Variants of a helical minibinder against flagellar FliJ

The starting design is a 63-residue minibinder that lays two helices against a helical surface of its target, the flagellar protein FliJ from Ruegeria. All the structures and binding effects described here are computed, and nothing has been measured.

The target sequence is: MTRAKLRDLAAVTAASFEREFQKLKPILEAESRIQAQISALNAQVAQTASDAAQTPGYQIAGADVLWHGWESRTRRDLNTELARVRSRKLAMMEDLRRAFGRKQAVESLQRDQETALRIARARKLINQ

The starting binder is: VLEELKRQLDEANSQYSAVVARVKASGSGRPTPEQQAELDRLFDRIMALLAKIAEEMAREAAQ

Structure prediction before any mutation:
Amino acid sequence: MTRAKLRDLAAVTAASFEREFQKLKPILEAESRIQAQISALNAQVAQTASDAAQTPGYQIAGADVLWHGWESRTRRDLNTELARVRSRKLAMMEDLRRAFGRKQAVESLQRDQETALRIARARKLINQ
Amino acid sequence: VLEELKRQLDEANSQYSAVVARVKASGSGRPTPEQQAELDRLFDRIMALLAKIAEEMAREAAQ
Repeated sequence: MTRAKLRDLAAVTAASFEREFQKLKPILEAESRIQAQISALNAQVAQTASDAAQTPGYQIAGADVLWHGWESRTRRDLNTELARVRSRKLAMMEDLRRAFGRKQAVESLQRDQETALRIARARKLINQ
Repeated sequence: VLEELKRQLDEANSQYSAVVARVKASGSGRPTPEQQAELDRLFDRIMALLAKIAEEMAREAAQ
């Protein structure tokens, strides 16, 4: 394989890896957003529990039933969406692992070629 | 922060390349189960570092 052809292959494999990584980025961002929403929900649950402890009639007014219904549905929806995003993440990681492996293999070949050329030049200088 | 992340990425890439070199030197051309597990661990770390670097670069660009 000539140096020019190996350089072209390195450019192609690097571009392929970058393209696959760009597909992963929005999935990671979505995962982070959903996790933040779950954390915000957890804080809201803790605040509502604190408010209920300071307002003796809260449970009697029926507002706690509606609140728990909303919390339960919201948590279920967030957990469902998180599971979907994580499934997509896992599928993308396999494609990305293959692209990364190809990129690393080409880079290894480039390092081997550079080492061989360096040795050959050193031997030529010694024989002069 | 960004420079430290880049340093950690360089280290992880170097460790990955070292495992690849050991697999290549073994003559079989295939990693052992232990080597494959190390490659997978390093890959996951490299992806996490790339994501953090991209996020930090976006944060600095917004300032």

The binder's second helix supplies most of the contacts. Its F43 sits against target M93, L96, R97 and F100, while binder I46, M47 and L50 continue along a hydrophobic patch formed by target F100, L96, F17 and F21. Binder D40 and D44 both form salt bridges with target R97. From the first helix, Y16 rests on target F100 and Q104, and K24 pairs with target D112. Each variant is made from, and compared with, the parent sequence, meaning the best design up to that point.

Y16->V replaces the binder ring that covers target F100 and Q104 with a small, branched side chain. The variant is predicted to bind more weakly. It has no reliable bound structure, but valine is probably too short to reach the surface that tyrosine covers.

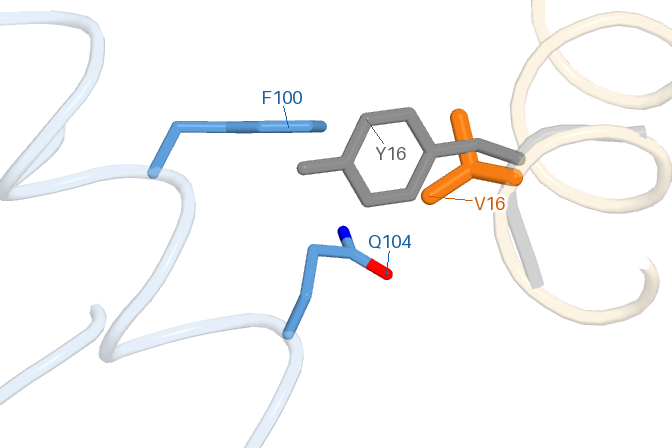
Y16->V is overlaid on the parent's pose beside target F100 and Q104, with the old side chain in gray, the new one in orange and target residues in blue. In every panel, a dashed line is a polar contact in that particular model; the text counts only contacts that most of the models share.

Y16->L offers the same target residues a longer aliphatic side chain. Predicted binding is again weaker, and the binder's placement is uncertain. Taken with valine, this suggests that hydrophobicity alone is insufficient here, and that tyrosine's flat ring, reach or hydroxyl matters.

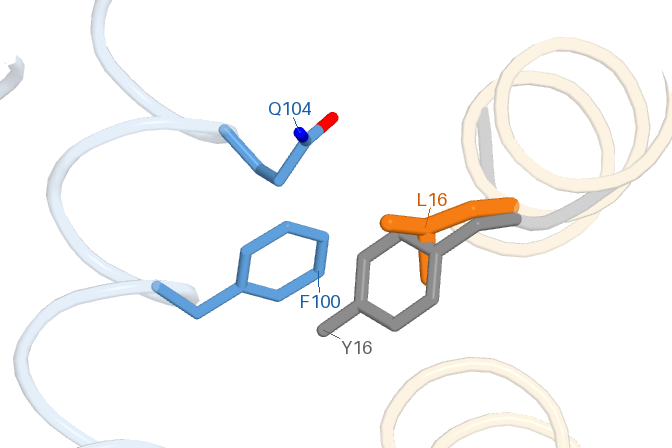
Y16->L is overlaid on the parent's pose near target F100 and Q104.

F43->R puts a charge in place of the binder phenylalanine lying among target M93, L96, R97 and F100. This variant is expected to bind more weakly, and no well-defined complex emerges. Arginine would give up the aromatic packing and bring a positive charge near target R97, either of which could be responsible.

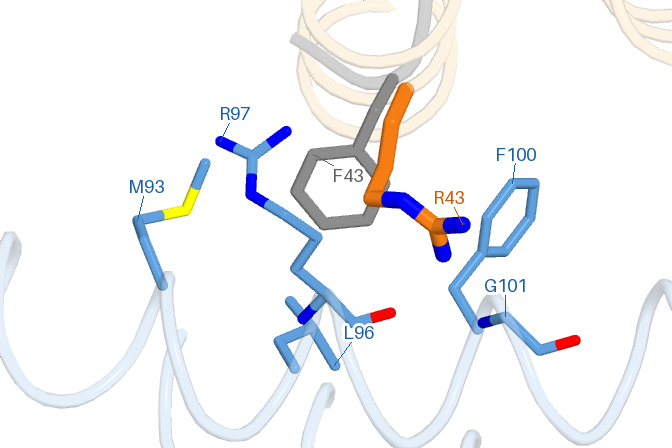
F43->R is shown on the parent's pose among target M93, L96, R97 and F100.

A51->V enlarges a second-helix alanine that only grazes target F21 and L28. Predicted binding is essentially unchanged, so the parent sequence keeps its alanine. The valine does settle against target L28, but the added contact seems too modest to matter.

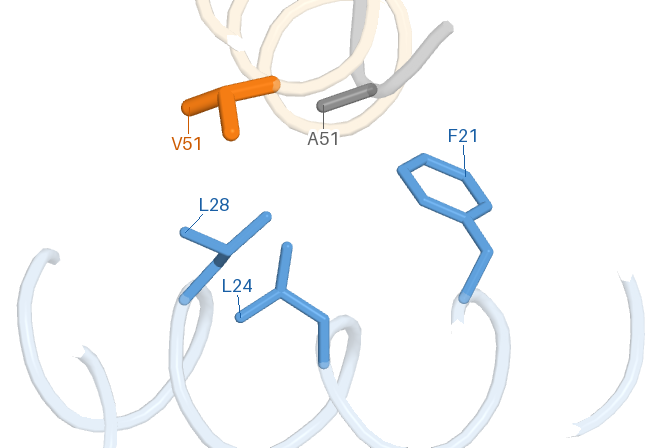
A51->V appears with target F21, L24 and L28.

M47->S shortens the binder methionine that spans target F17, F21, L96 and F100. The prediction is for weaker binding, with no dependable docking arrangement. A small polar serine would presumably leave a gap in the middle of the hydrophobic patch.

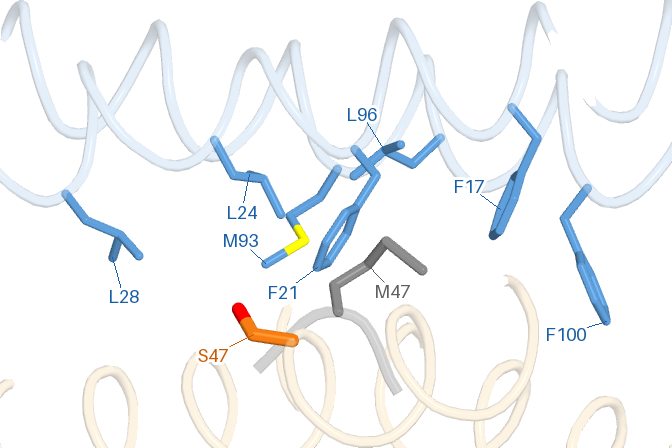
M47->S is surrounded by target residues including F17, F21, L96 and F100.

F43->W keeps an aromatic side chain against target M93, L96, R97 and F100, but makes it larger. The variant is predicted to bind more weakly, and its position on the target is unresolved. The space may suit a phenyl ring closely enough that an indole cannot be accommodated.

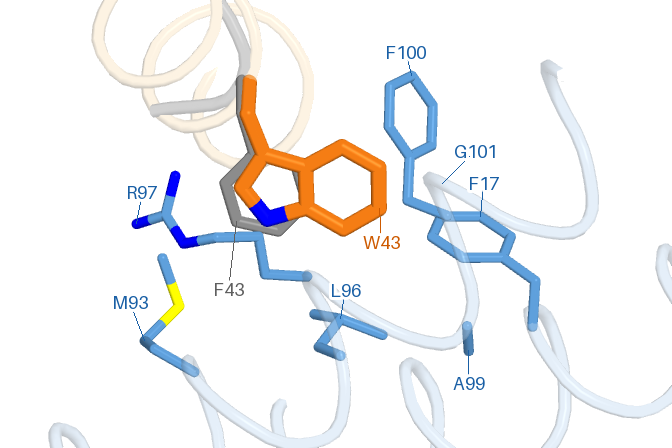
F43->W is set on the parent's pose, with target M93, L96, R97 and F100 among its neighbors.

S17->R lengthens a first-helix serine that makes only glancing contact with target Q104 and R111. This variant is predicted to bind more tightly and becomes the parent sequence. The new arginine lies against target R111, despite bringing like charges together. Arginines can stack through their flat guanidinium groups and touch along their aliphatic stems, so the added packing plausibly outweighs the repulsion.

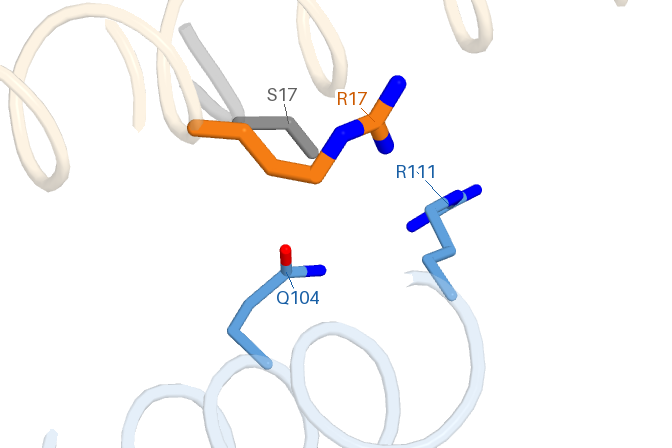
S17->R is drawn beside target Q104 and R111.

D40->G removes the binder carboxylate that pairs with target R97. Predicted binding is much weaker than for the new parent sequence, and the complex is poorly defined. Loss of the salt bridge is a likely cause, and glycine may also loosen the second helix.

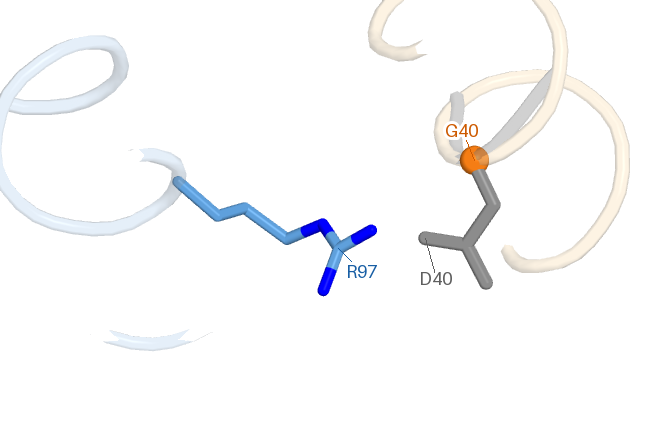
D40->G is overlaid on the parent's pose next to target R97.

M47->Q roughly preserves the length of the methionine touching target F17, F21, L96 and F100, but gives it an amide tip. The variant is expected to bind far more weakly. It cannot be placed with confidence, although the serine and glutamine results together suggest that this position needs nonpolar character, and that length alone will not do.

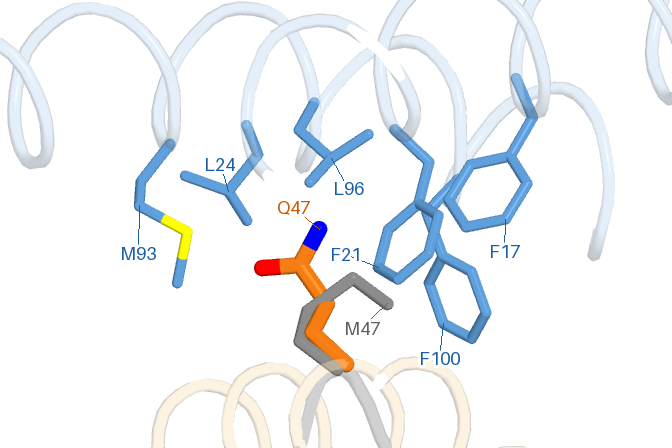
M47->Q is shown on the parent's pose, facing target F17, F21, L96 and F100.

F43->R now appears in the binder carrying R17, again replacing the ring against target M93, L96, R97 and F100. Computed binding weakens sharply, and no trustworthy bound structure results. Whatever R17 contributes on the first helix apparently cannot make up for a charge at this hydrophobic site.

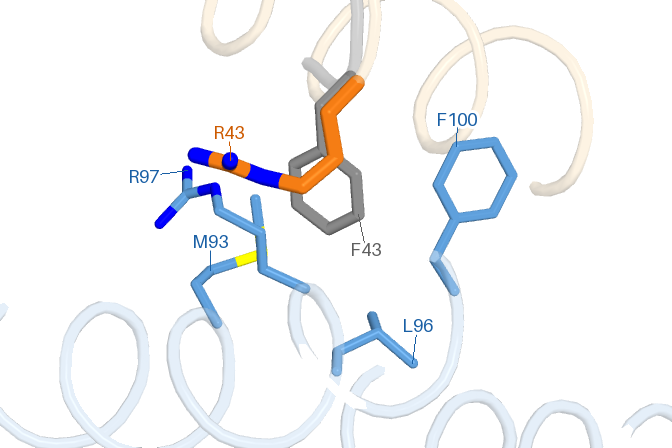
F43->R is overlaid on the parent's pose with target M93, L96, R97 and F100.

R17->E reverses the charge of the binder arginine lying along target R111. The variant is predicted to bind much more weakly. Charge alone would argue for glutamate, but there is no reliable complex in which to look for a salt bridge. Arginine's advantage over both serine and glutamate may come from reach and stacking, and nearby target E107 could also disfavor an acid.

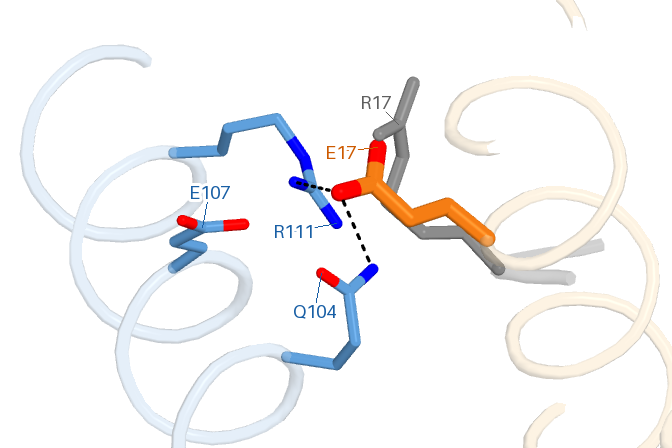
R17->E appears with target Q104, E107 and R111.

D40->W trades the binder's salt bridge to target R97 for a large aromatic ring. Far weaker binding is predicted, with the docking left uncertain. Tryptophan can stack with arginine in other settings, but here it seems a poor substitute for a compact, charged partner.

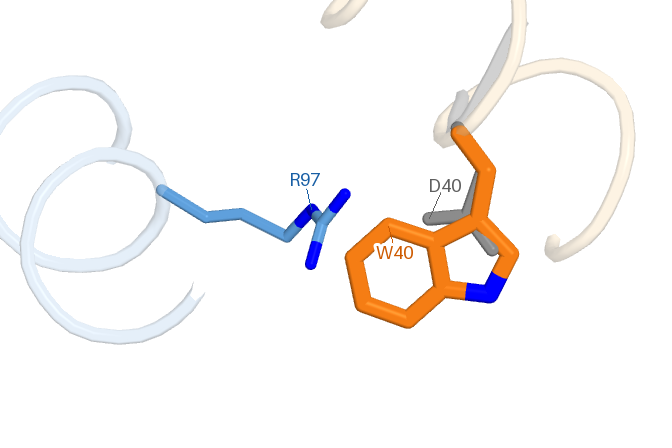
D40->W is set on the parent's pose beside target R97.

D40->E keeps the negative charge facing target R97 and adds just one methylene. Even so, the variant is predicted to bind much more weakly and has no settled position on the target. With glycine and tryptophan also disfavored, the likely requirement is a carboxylate held at aspartate's particular distance from the backbone.

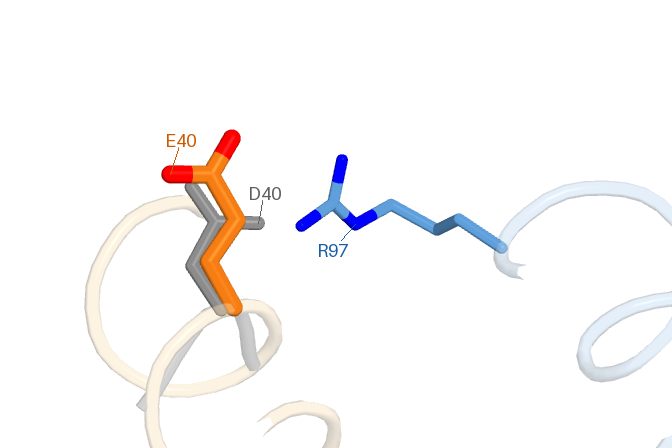
D40->E is shown on the parent's pose opposite target R97.

A51->L places a leucine where the binder's alanine just brushes target F21 and L28. The prediction is for tighter binding, and L51 joins R17 in the parent sequence. Leucine contacts both L28 and M93 of the target, whereas valine, in the starting background, reaches only L28. Its extra length probably lets it fill space that the smaller residues leave open.

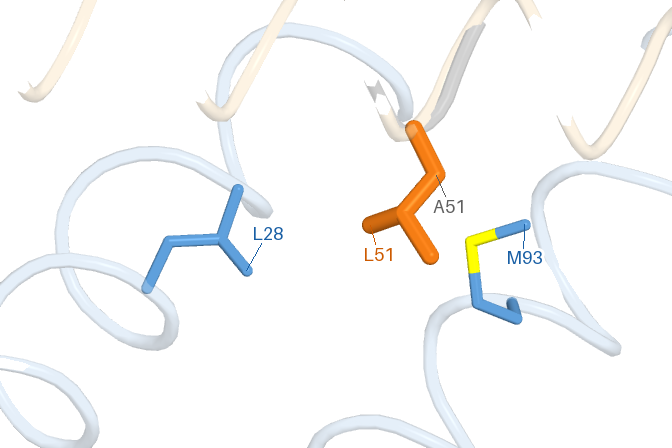
A51->L is drawn with target L28 and M93, the old binder overlaid on the new pose.

K24->H alters a first-helix lysine that, in this parent sequence, hydrogen bonds to target S108 and forms a salt bridge with target D112. The variant is expected to bind far more weakly. Histidine makes a hydrogen bond to D112, but the salt bridge and the S108 bond disappear, and binder R17 loses its contact with target R111. A shorter, mostly neutral side chain may therefore disturb how this whole stretch of helix sits.

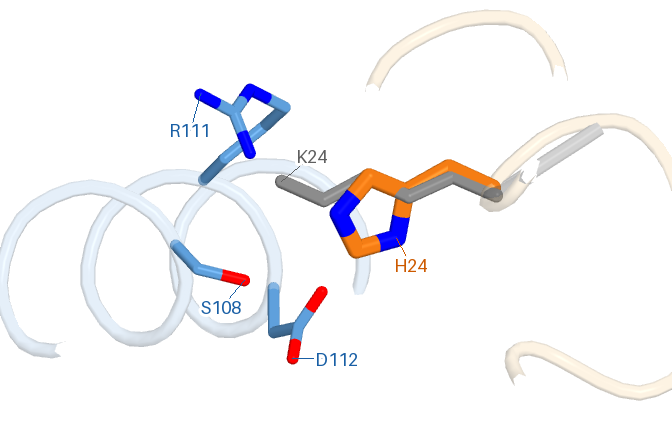
K24->H appears with target S108, R111 and D112, the old binder overlaid on the new pose.

A58->Y adds a bulky ring near the end of the second helix, where alanine lightly touches target E29. Predicted binding is much weaker, and no convincing complex forms. Tyrosine may crowd the neighboring target surface, though the alanine's sparse contact does little to explain so large an effect.

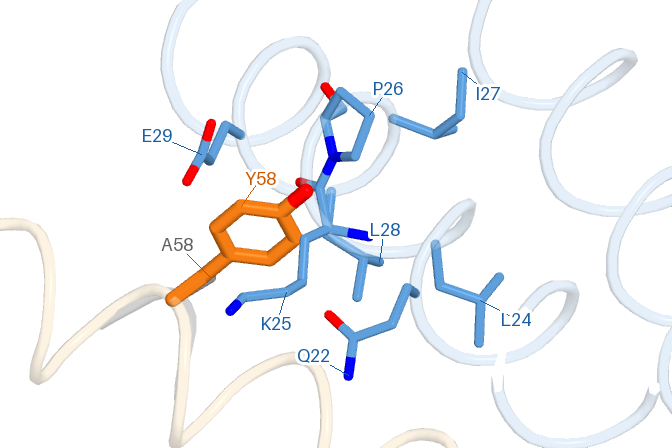
A58->Y is set on the parent's pose near target K25, L28 and E29.

A54->Q introduces a longer, polar side chain where the binder's alanine nestles against target F21 and L24. This variant is predicted to bind far more tightly, and Q54 is carried forward with R17 and L51. The glutamine itself only skims target F21, Q22 and K25, so its own contacts do not explain the gain. Elsewhere, binder M47 picks up packing against target F21, a contact present in the starting design but missing from the immediate parent, and binder L51 shifts from target L28 to L24. The benefit may come from the second helix reseating on the hydrophobic patch.

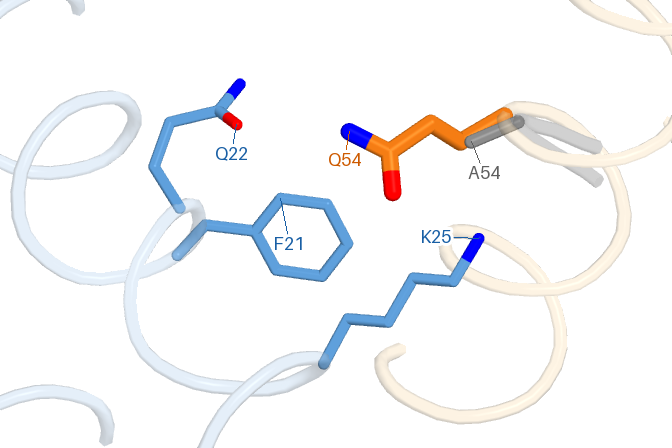
A54->Q is drawn with target F21, Q22 and K25, the old binder overlaid on the new pose.

D44->R reverses the charge of a binder aspartate that pairs with target R97 in the starting design, but now makes only marginal contact with target M93 and R97. Much weaker binding is predicted, and the bound arrangement is uncertain. A long cation here could repel R97 or interfere with its pairing to binder D40, so a light contact need not mean that a position is free to change.

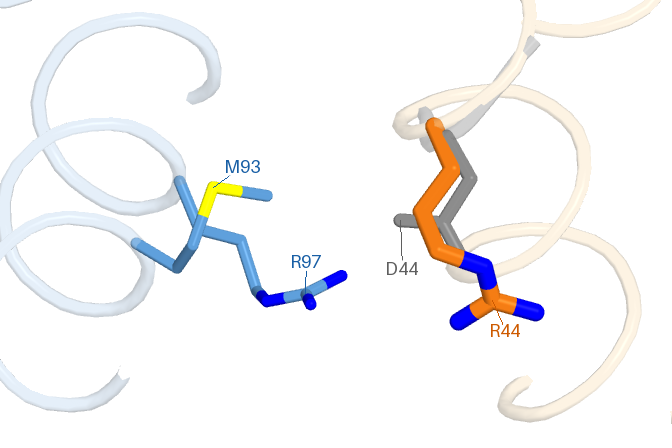
D44->R is shown on the parent's pose beside target M93 and R97.

K24->E puts an acid in place of the binder lysine, which in the current parent sequence only brushes target S108. The variant is predicted to bind far more weakly. Glutamate makes no lasting contact with the target, and the salt bridge from binder D40 to target R97 is lost on the other helix. Repulsion from target D112 might shift the binder, and a preference for a long, positive side chain would fit the histidine result too.

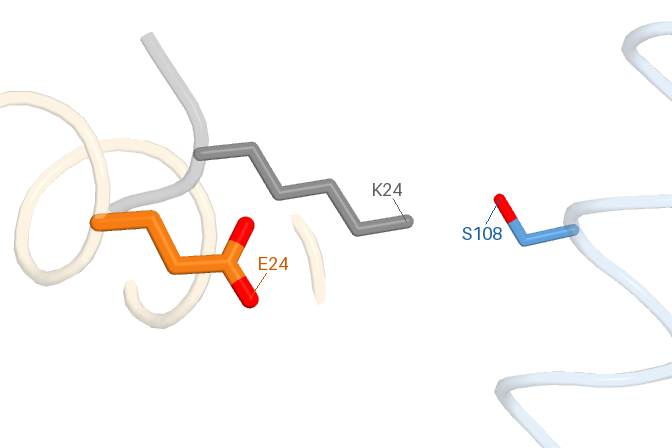
K24->E appears next to target S108.

The best design overall carries S17->R, A51->L and A54->Q. It is predicted to bind far more tightly than the starting design, and its interface is modelled with confidence.

Its sequence is: VLEELKRQLDEANSQYRAVVARVKASGSGRPTPEQQAELDRLFDRIMALLLKIQEEMAREAAQ

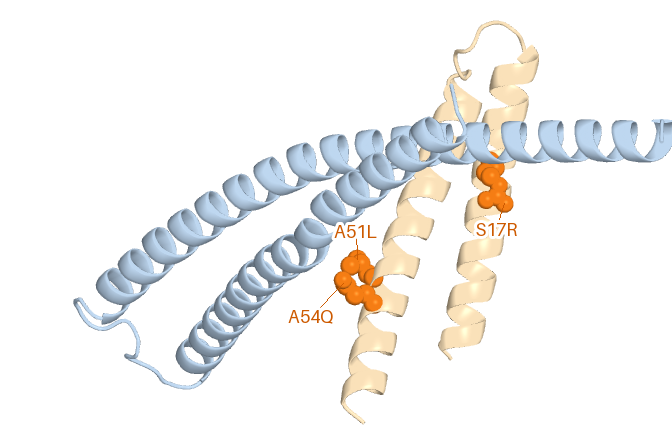
The whole final complex shows the target in pale blue and the binder in pale orange, with the side chains changed by S17->R, A51->L and A54->Q as orange spheres.

The predictions favor a binder that covers this target's hydrophobic patch with closely fitted side chains. That means phenylalanine at binder position 43 against target M93, L96, R97 and F100, methionine at 47 across target F17, F21, L96 and F100, and tyrosine at 16 over target F100 and Q104. Binder I46 and L50 complete this surface, although no variant tests them. Further along the binder, leucine is favored at 51, where it ends up against target F21 and L24, and glutamine at 54, apparently for its effect on neighboring contacts.

Around that core, the predictions favor aspartate specifically at binder position 40 to pair with target R97, arginine at 17 to lie along target R111, and retaining the binder's K24 and D44. They argue against polar replacements at 47, arginine or tryptophan at 43, smaller aliphatic residues at 16, histidine at 24, a bulky tyrosine at 58, and charge reversals at 17, 24 or 44. At the polar positions, side-chain length and shape appear to count alongside charge, so an opposite charge on the target is not sufficient grounds for choosing a residue.